# Changing a nanobody against a Pandoraea STAS domain-containing protein

The target was a STAS domain-containing protein from Pandoraea, possibly a single domain of it: MLALQTDLTHDTAGDVLAQAIDRIDAGETQVDCAGLAHFDSSALAVLLALRRHASRRGSTLAFTNLPTGLASLALVYGVDHLLSS

The starting binder was this nanobody, numbered sequentially along its chain: QWQLVESGGGLVQAGGSLRLSCTASGRTDSIDEYGWYRQTAGNEREWVAYIFIGGITLYADSVKGRFTISRDNAKNTVYLQMNSLKPEDTAVYYCAADDLENTGYYSGDDFDSWGQGTPVTVSS

Predicted complex (target, then binder):
């Protein structure tokens, strides 16, 4: 299980994505969002990029405990169905 | 189902700027995201930037603040504006495109189109 840290914003997104990709490549299939406290639309982009990365390796990620604000962003952009698990 | 052509690469001095372009042709109405990648000899391709639906952008830490990705949907073209270039930015730059709804195929061989690449050399 890959547990996201408190900050996933424009400033942290590139590093978070790189580290999460390494964890997915090592076999993680769950992304736990319960720890997210500060996030913007970059968080949505990171989750979508992780989903794509896993799918191309024949894996399906489970995203759990999405904060309400992030789930609302996903709905606004019409991608909530890609993150439901 | 779509083809990608990169352009705009070249030789530039450190501190300089280049603008890369990638034009998509063919069945492009399903493209939801574009990405730029780069590759140096003997290394794997490394991610540089993504642009998603709604204009959401994401950058690798090594280029953040210096590179800007943008798209022109009317021209099916994505751009990478590269400013404050450093010698370590020297690479072949590749454009990639993807359909978010169809990335669920589980064979390691299901490729999106990649362009031929456009070389960028940054001299000191």
């Amino acid at each position: 299980m890959l547990a996201l840290q408190t900050d996933l914003t424009h400033d942290t997104a590139g590093d978070v994505l790189a580290q999460a990709i390494d964890r997915i490549d090592a076999g993680e299939t769950q992304v736990d969002c319960a720890g997210l406290a500060h996030f913007d639309s970059s968080a949505l982009a990171v989750l979508l990029a992780l989903r794509r990365h896993a799918s191309r390796r024949g894996s399906t990620l489970a995203f759990t405990n999405l904060p309400t604000g992030l789930a609302s962003l996903a709905l606004v952009y019409g991608v909530d169905h890609l993150l439901s698990s | 189902q779509w083809q990608l052509v990169e352009s705009g690469g070249g030789l530039v001095q450190a501190g300089g700027s280049l603008r890369l372009s990638c034009t998509a042709s063919g069945r492009t109405d399903s493209i939801d995201e574009y990405g730029w990648y780069r590759q140096t000899a003997g290394n794997e391709r490394e991610w540089v930037a993504y642009i998603f639906i709604g204009g959401i952008t994401l950058y690798a830490d090594s280029v953040k603040g210096r590179f800007t990705i943008s798209r022109d949907n009317a021209k099916n073209t994505v751009y990478l504006q590269m400013n404050s270039l450093k010698p370590e930015d020297t690479a072949v730059y590749y454009c990639a495109a993807d359909d978010l709804e169809n990335t669920g195929y589980y064979s390691g061989d299901d490729f999106d189109s990649w362009g031929q690449g456009t070389p960028v050399t940054v001299s000191s």

All structures and changes in binding described here were predicted by computation, and none was measured.

## CDR1, CDR3 and the target's arginines

In the modelling, E33M appeared to boost binding. The binder's E33, in CDR1, had formed a salt bridge with target R52, and methionine packed against that arginine instead. Elsewhere, binder I56 gained packing with target L44 and V79, as did binder L100 with R52, while some packing against target G14, D15 and Y77 was lost. Arginine has a hydrocarbon stem beneath its charged tip, which may explain why a flexible, nonpolar neighbour suited it. This variant became the running best.

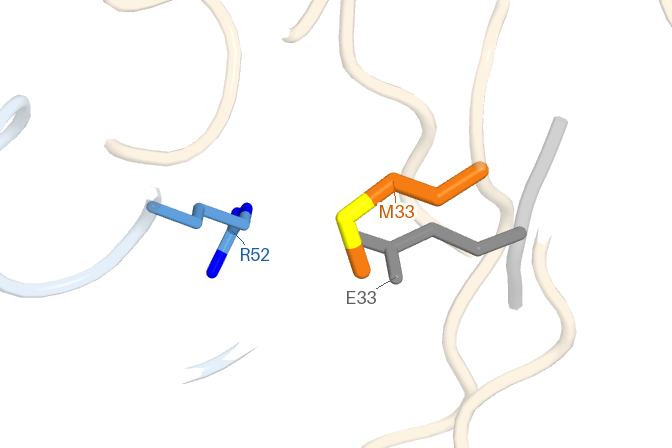
E33M beside target R52, with the old side chain in gray, the new one in orange and the target in blue. Here and below, any dashes link polar atoms that lie close in one sampled model; only those that persist from model to model count as bonds in the text.

Carrying F52Y+G108S+D109E, the binder was predicted to bind worse than the running best. Its F52, in CDR2, had rested on target A45, L48 and A49. Tyrosine still packed against A45 and L48 and made hydrogen bonds to the backbones of A45 and A49. In CDR3, position 108 stayed without a steady partner and position 109 still only grazed target R56. Burying a hydroxyl may have cost more than its bonds repaid, though that change was not isolated.

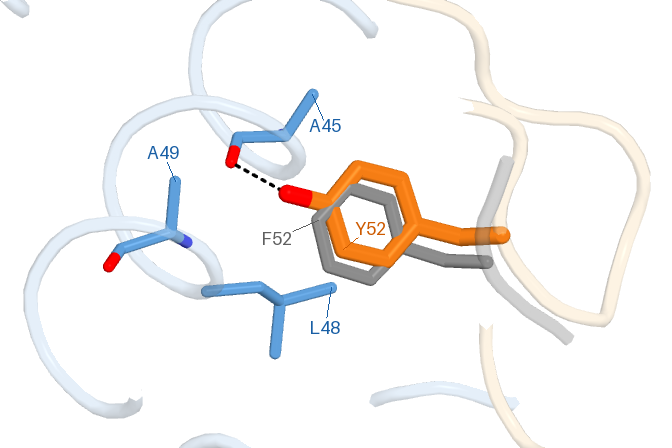
F52Y with target A45, L48 and A49.

On the prediction for D98E, binding would have been about the same. D98, in the binder's CDR3, had packed against target R52 and formed a salt bridge with it. The longer glutamate kept both interactions and added a bridge to target R56. Charged groups give up water to pair, which perhaps cancelled the benefit. D98 was retained.

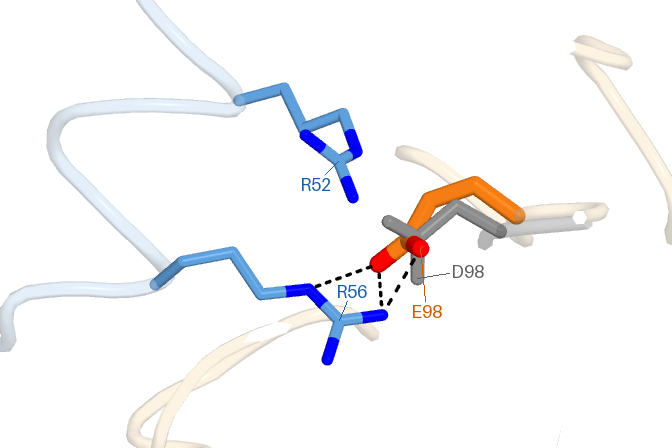
D98E with target R52 and R56.

As computed, Y106V appeared to be neutral. The CDR3 tyrosine had packed against target R56, and valine did so too while adding a hydrogen bond between the two backbones. The aromatic ring therefore seemed dispensable for this contact, but the change was not kept.

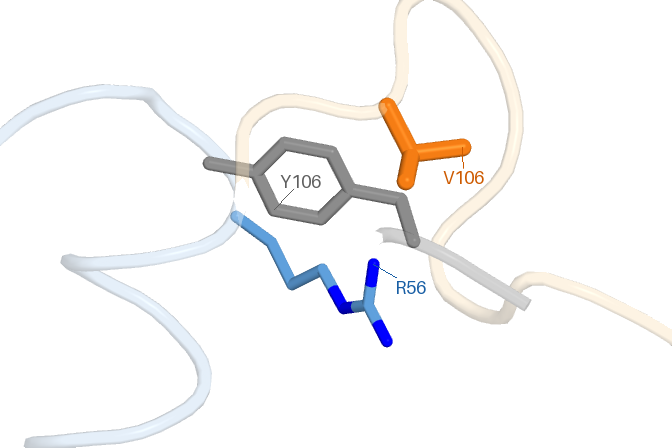
Y106V beside target R56, with the old binder laid onto the new pose.

## The target's helical face and its rim

With F52W+D98F+T103H, the binder was expected to bind far worse than the running best. No reliable arrangement of the complex emerged, so the new contacts were unknown. Tryptophan enlarged the ring that had lain on target A45, L48 and A49, phenylalanine removed the charge paired with target R52, and histidine replaced a CDR3 threonine that only brushed target S55. Crowding and a lost salt bridge were both plausible causes.

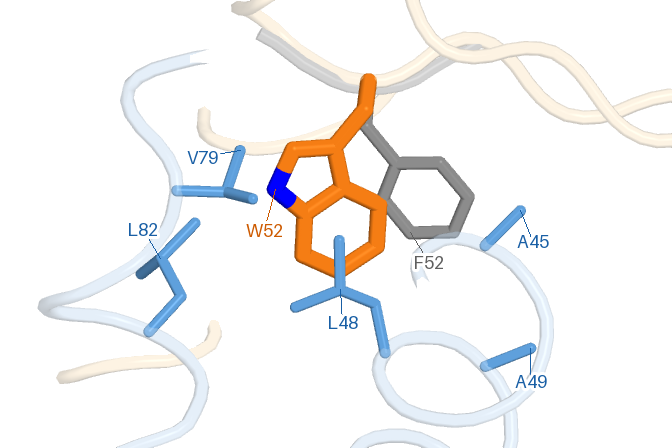
F52W laid onto the earlier design's pose, near target A45, L48, A49, V79 and L82.

By prediction, F52L+I53V would have made binding much weaker. Leucine kept the packing with target A45 and L48 but no longer reached A49. Next door in CDR2, I53 had only skimmed target Y77, V79 and L82, and valine skimmed just V79 and L82. New contacts elsewhere, including binder M33 on target A49 and binder L58 on target A13, evidently did not compensate. Leucine may have covered the helix less well than a flat ring.

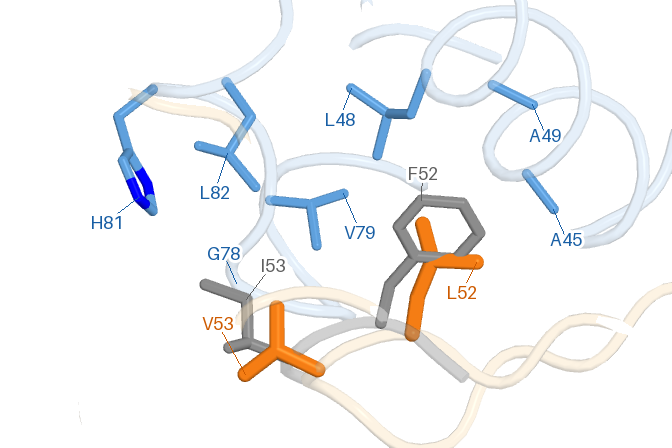
F52L+I53V with target residues including A45, L48, A49, V79 and L82.

In the computation, D29F+T103D+Y106T appeared to compromise binding. Position 29, in CDR1, had no lasting target contact before or after, and position 103 stayed marginally in touch with target S55. Threonine at 106 lost the packing on target R56 that both tyrosine and valine had provided. Binder I56 also came off target V79, and binder E101 off target L82. The lost packing was a likely cause, but no single change could be blamed.

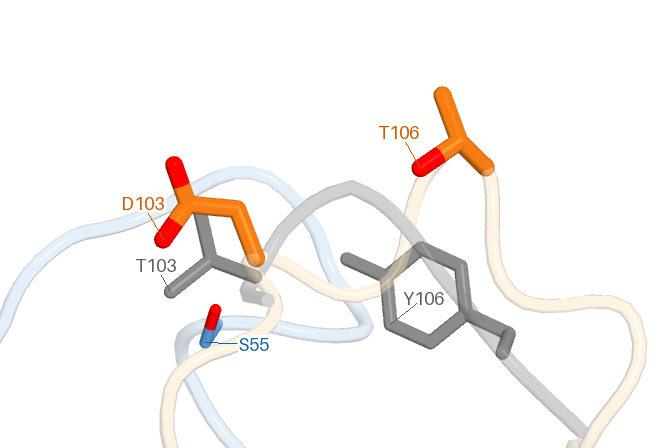
Y106T+T103D with target S55, the old binder laid onto the new pose.

Carrying I53V alone, the binder was modelled as binding like the running best, and I53 stayed. Valine again made only glancing contact with target V79 and L82, and losing the faint touch on target Y77 seemed to matter little. This pointed to F52L as the main source of the large loss with F52L+I53V.

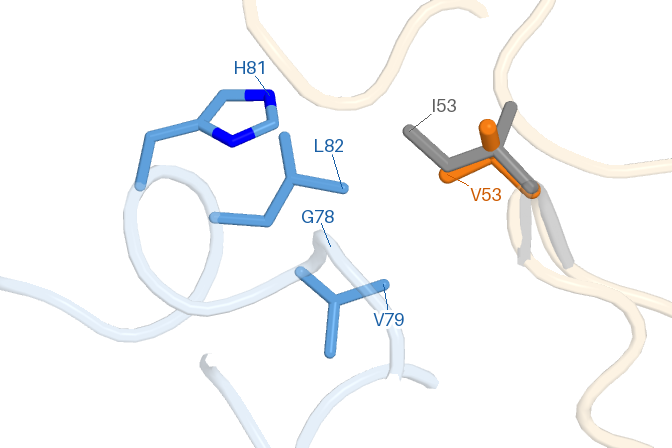
I53V with target G78, V79, H81 and L82.

According to the model, L100F would have made binding much weaker. L100, in CDR3, had packed against target R52 and L82, and phenylalanine kept both while also reaching target L48. The contacts alone did not explain the loss. Possibly the rigid ring fitted poorly where branched leucine had sat comfortably, since touching more residues need not mean fitting better.

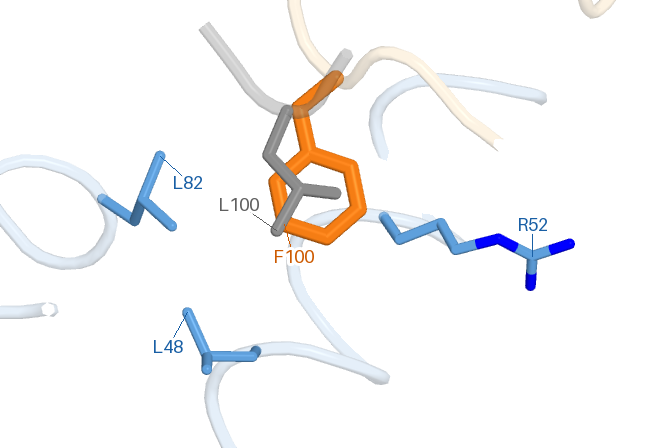
L100F among target L48, R52 and L82.

In the prediction, G54P+L58F appeared to compromise binding severely, and the binder could not be placed with confidence. Both positions lay in CDR2, where G54 had scarcely met target Y77 and L58 had packed against target A45 and V46. Proline restricts a backbone that glycine leaves free, and phenylalanine needs more room than leucine, so either could have upset the fit.

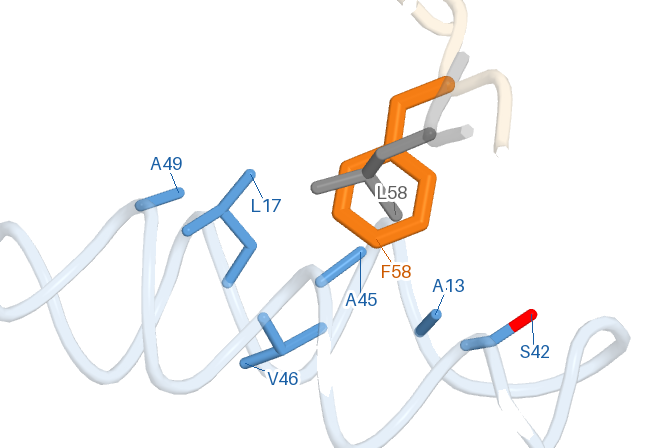
L58F with target A13, L17, S42, A45, V46 and A49.

Bearing F52R+T57I, the binder was predicted to bind far worse than the running best. The modelled complex was too uncertain to supply contacts. T57, in CDR2, had only grazed target A45, whereas binder F52 had covered the nonpolar patch of A45, L48 and A49. Those side chains offer nothing to balance a buried charge, making arginine the likelier cause.

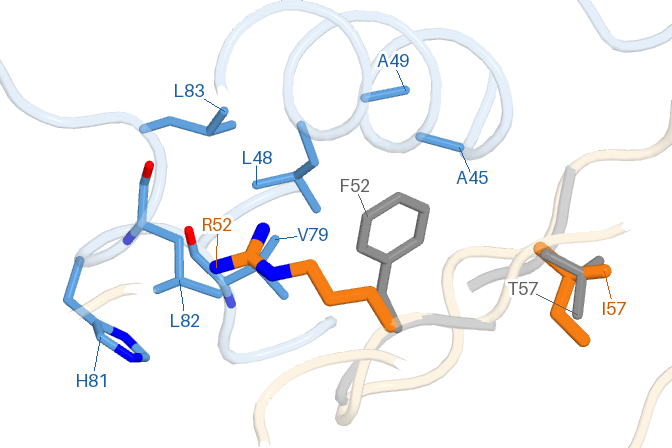
F52R+T57I laid onto the earlier design's pose, near target residues including A45, L48, A49 and L82.

As modelled, M33H+Y106S+D109Y would have weakened binding greatly. Histidine kept the packing on target R52 and added a hydrogen bond to it. Serine at 106 gave up the packing on target R56 and merely brushed target G58, while position 109 stayed at the fringe of R56. As with threonine earlier, a small polar residue at 106 accompanied a loss, although the histidine or the new tyrosine could also have contributed.

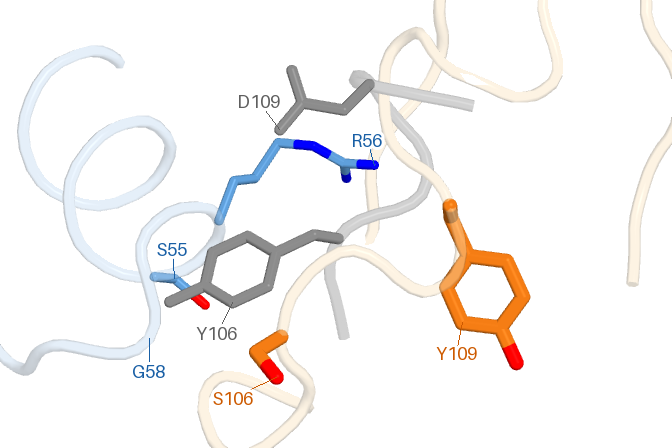
Y106S+D109Y with target S55, R56 and G58, the old binder laid onto the new pose.

## CDR2 and its neighbours in CDR3

Computationally, G54M+L58R+T103Y appeared to compromise binding badly, with no dependable placement on the target. Larger side chains replaced G54 and T103, which had lain at the edges of target Y77 and S55 respectively. Arginine replaced the leucine that had sat on target A45 and V46. A long, charged side chain probably suited that nonpolar spot poorly, but its effect could not be separated from the others.

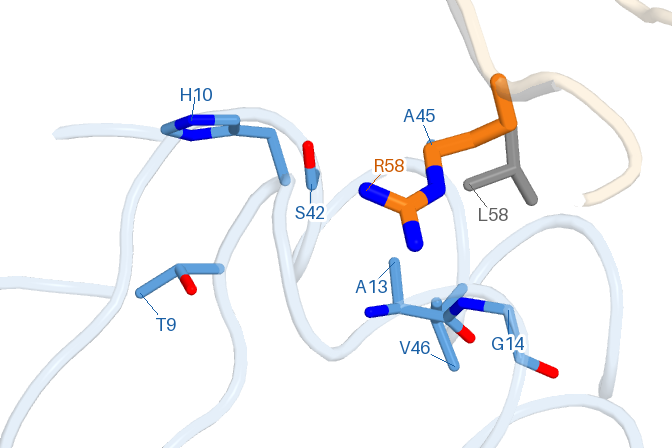
L58R laid onto the earlier design's pose, near target residues including A13, S42, A45 and V46.

Carrying F52R+L100I+Y106H, the binder was computed to bind far worse than the running best. Its position on the target was unresolved. Isoleucine altered the branching of the side chain that had met target R52 and L82, and histidine replaced the ring on target R56. Both variants containing F52R had now fared very poorly, consistent with the patch around target L48 disfavouring charge, though neither tested it alone.

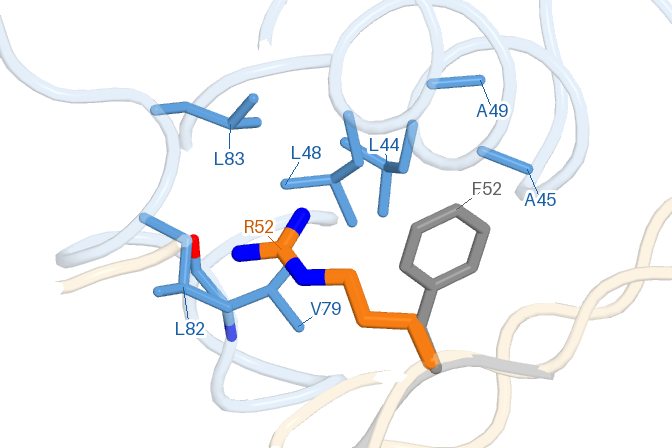
F52R laid onto the earlier design's pose, near target residues including L44, A45, L48 and A49.

On its own, L58F would have made predicted binding much weaker. Leucine had fitted against target A45 and V46, whereas phenylalanine left no trustworthy model of the complex. This change was thus enough to account for the result of G54P+L58F, leaving the proline's effect unknown. Since both side chains are hydrophobic, size and shape seemed to matter here too.

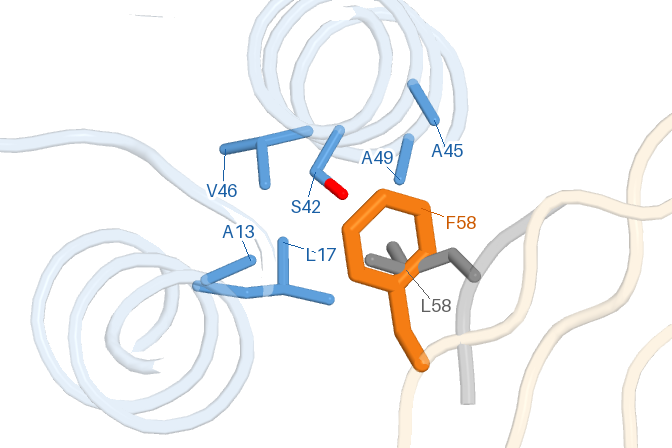
L58F near target A13, L17, S42, A45, V46 and A49.

In the modelling, G55D+I56L appeared to boost binding. Position 55, in CDR2, had no steady target contact as either glycine or aspartate. Leucine at 56 kept the packing with target S41, L44, Y77 and V79 but left A45, and binder I53 now settled against V79. The different branching may have seated the loop better, or aspartate may have influenced its shape. Both changes joined E33M in the running best.

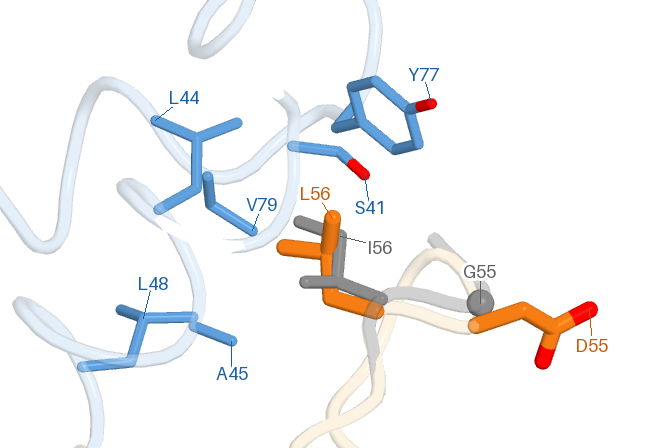
G55D+I56L with target S41, L44, A45, L48, Y77 and V79.

With Y50F+L100D, the binder was expected to bind far worse than the running best. Position 50, in CDR2, still packed against target A49 without its hydroxyl. Aspartate at 100 lost leucine's hold on target R52 and L82, forming no steady salt bridge with the arginine, and binder E101 lost its hydrogen bond to target H81. The contacts suggested L100D as the cause, though it was not isolated.

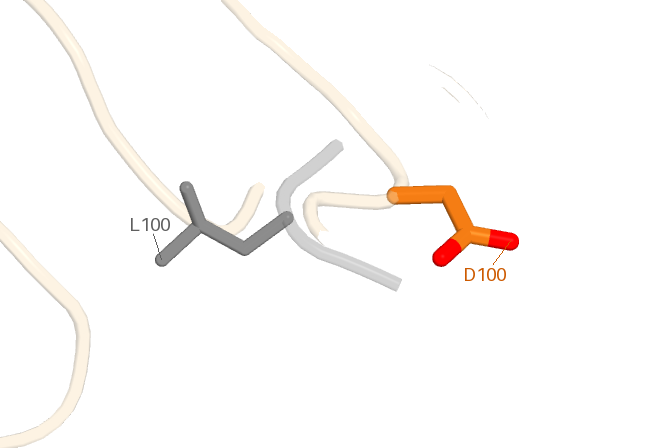
L100D with the old binder laid onto the new pose and no target residue near enough to draw.

On the prediction for I53P+G104D+D112E, binding would have been stronger. Proline kept the packing on target L82 but not on V79. In CDR3, position 104 had lacked a steady partner and now made a backbone hydrogen bond with target R56, while position 112 lost its salt bridge to that arginine. Proline may have stiffened CDR2 usefully, or CDR3 may have sat better around R56. All three changes were carried forward, with none individually credited.

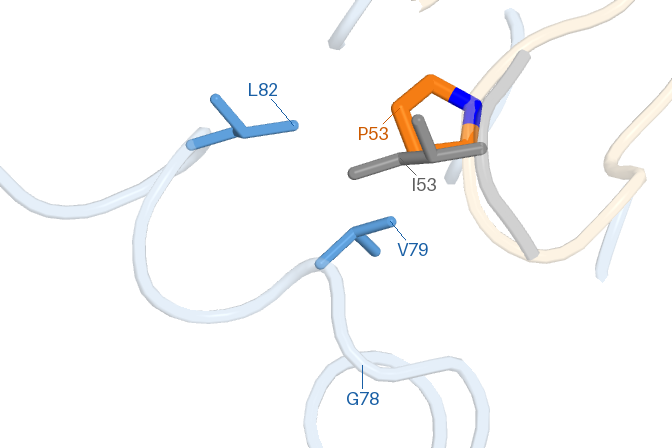
I53P with target G78, V79 and L82.

## The whole interface

The best design overall carried E33M+I53P+G55D+I56L+G104D+D112E. It was predicted to bind far better than the starting nanobody, and its interface was modelled with confidence.

Its sequence was: QWQLVESGGGLVQAGGSLRLSCTASGRTDSIDMYGWYRQTAGNEREWVAYIFPGDLTLYADSVKGRFTISRDNAKNTVYLQMNSLKPEDTAVYYCAADDLENTDYYSGDDFESWGQGTPVTVSS

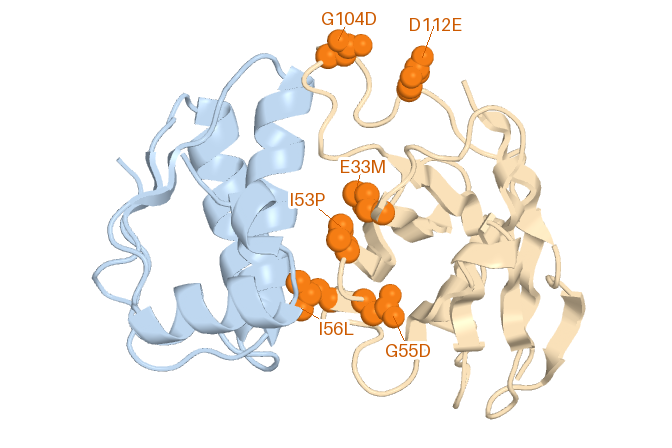
The final complex, with the target in pale blue, the binder in pale orange and side chains that differ from the start as orange spheres.

The predictions favoured closely fitted nonpolar side chains against the target's helices. On the binder, that meant phenylalanine at 52 over target A45, L48 and A49, leucine at 58 on target A45 and V46, and leucine at 100 against target R52 and L82. Methionine was preferred to glutamate at 33. Leucine at 56 and proline at 53 served the region around target V79 and L82, although each arrived alongside other changes.

Around the target's arginines, the predictions favoured an acidic CDR3 that also supplied packing and backbone hydrogen bonds. Binder D98 formed salt bridges with target R52 and R56, and binder D110 with target R52 and R57, while the binder's Y105, Y106 and F111 lay against this basic stretch.

They argued against a bulky ring at binder positions 58 and 100. Less directly, they also disfavoured replacing the binder's F52, placing charge at its positions 52, 58 or 100, and putting a small polar residue at 106. An extra salt bridge or hydrogen bond did not by itself promise better predicted binding, which seemed to depend more on nonpolar side chains of fitting size and shape.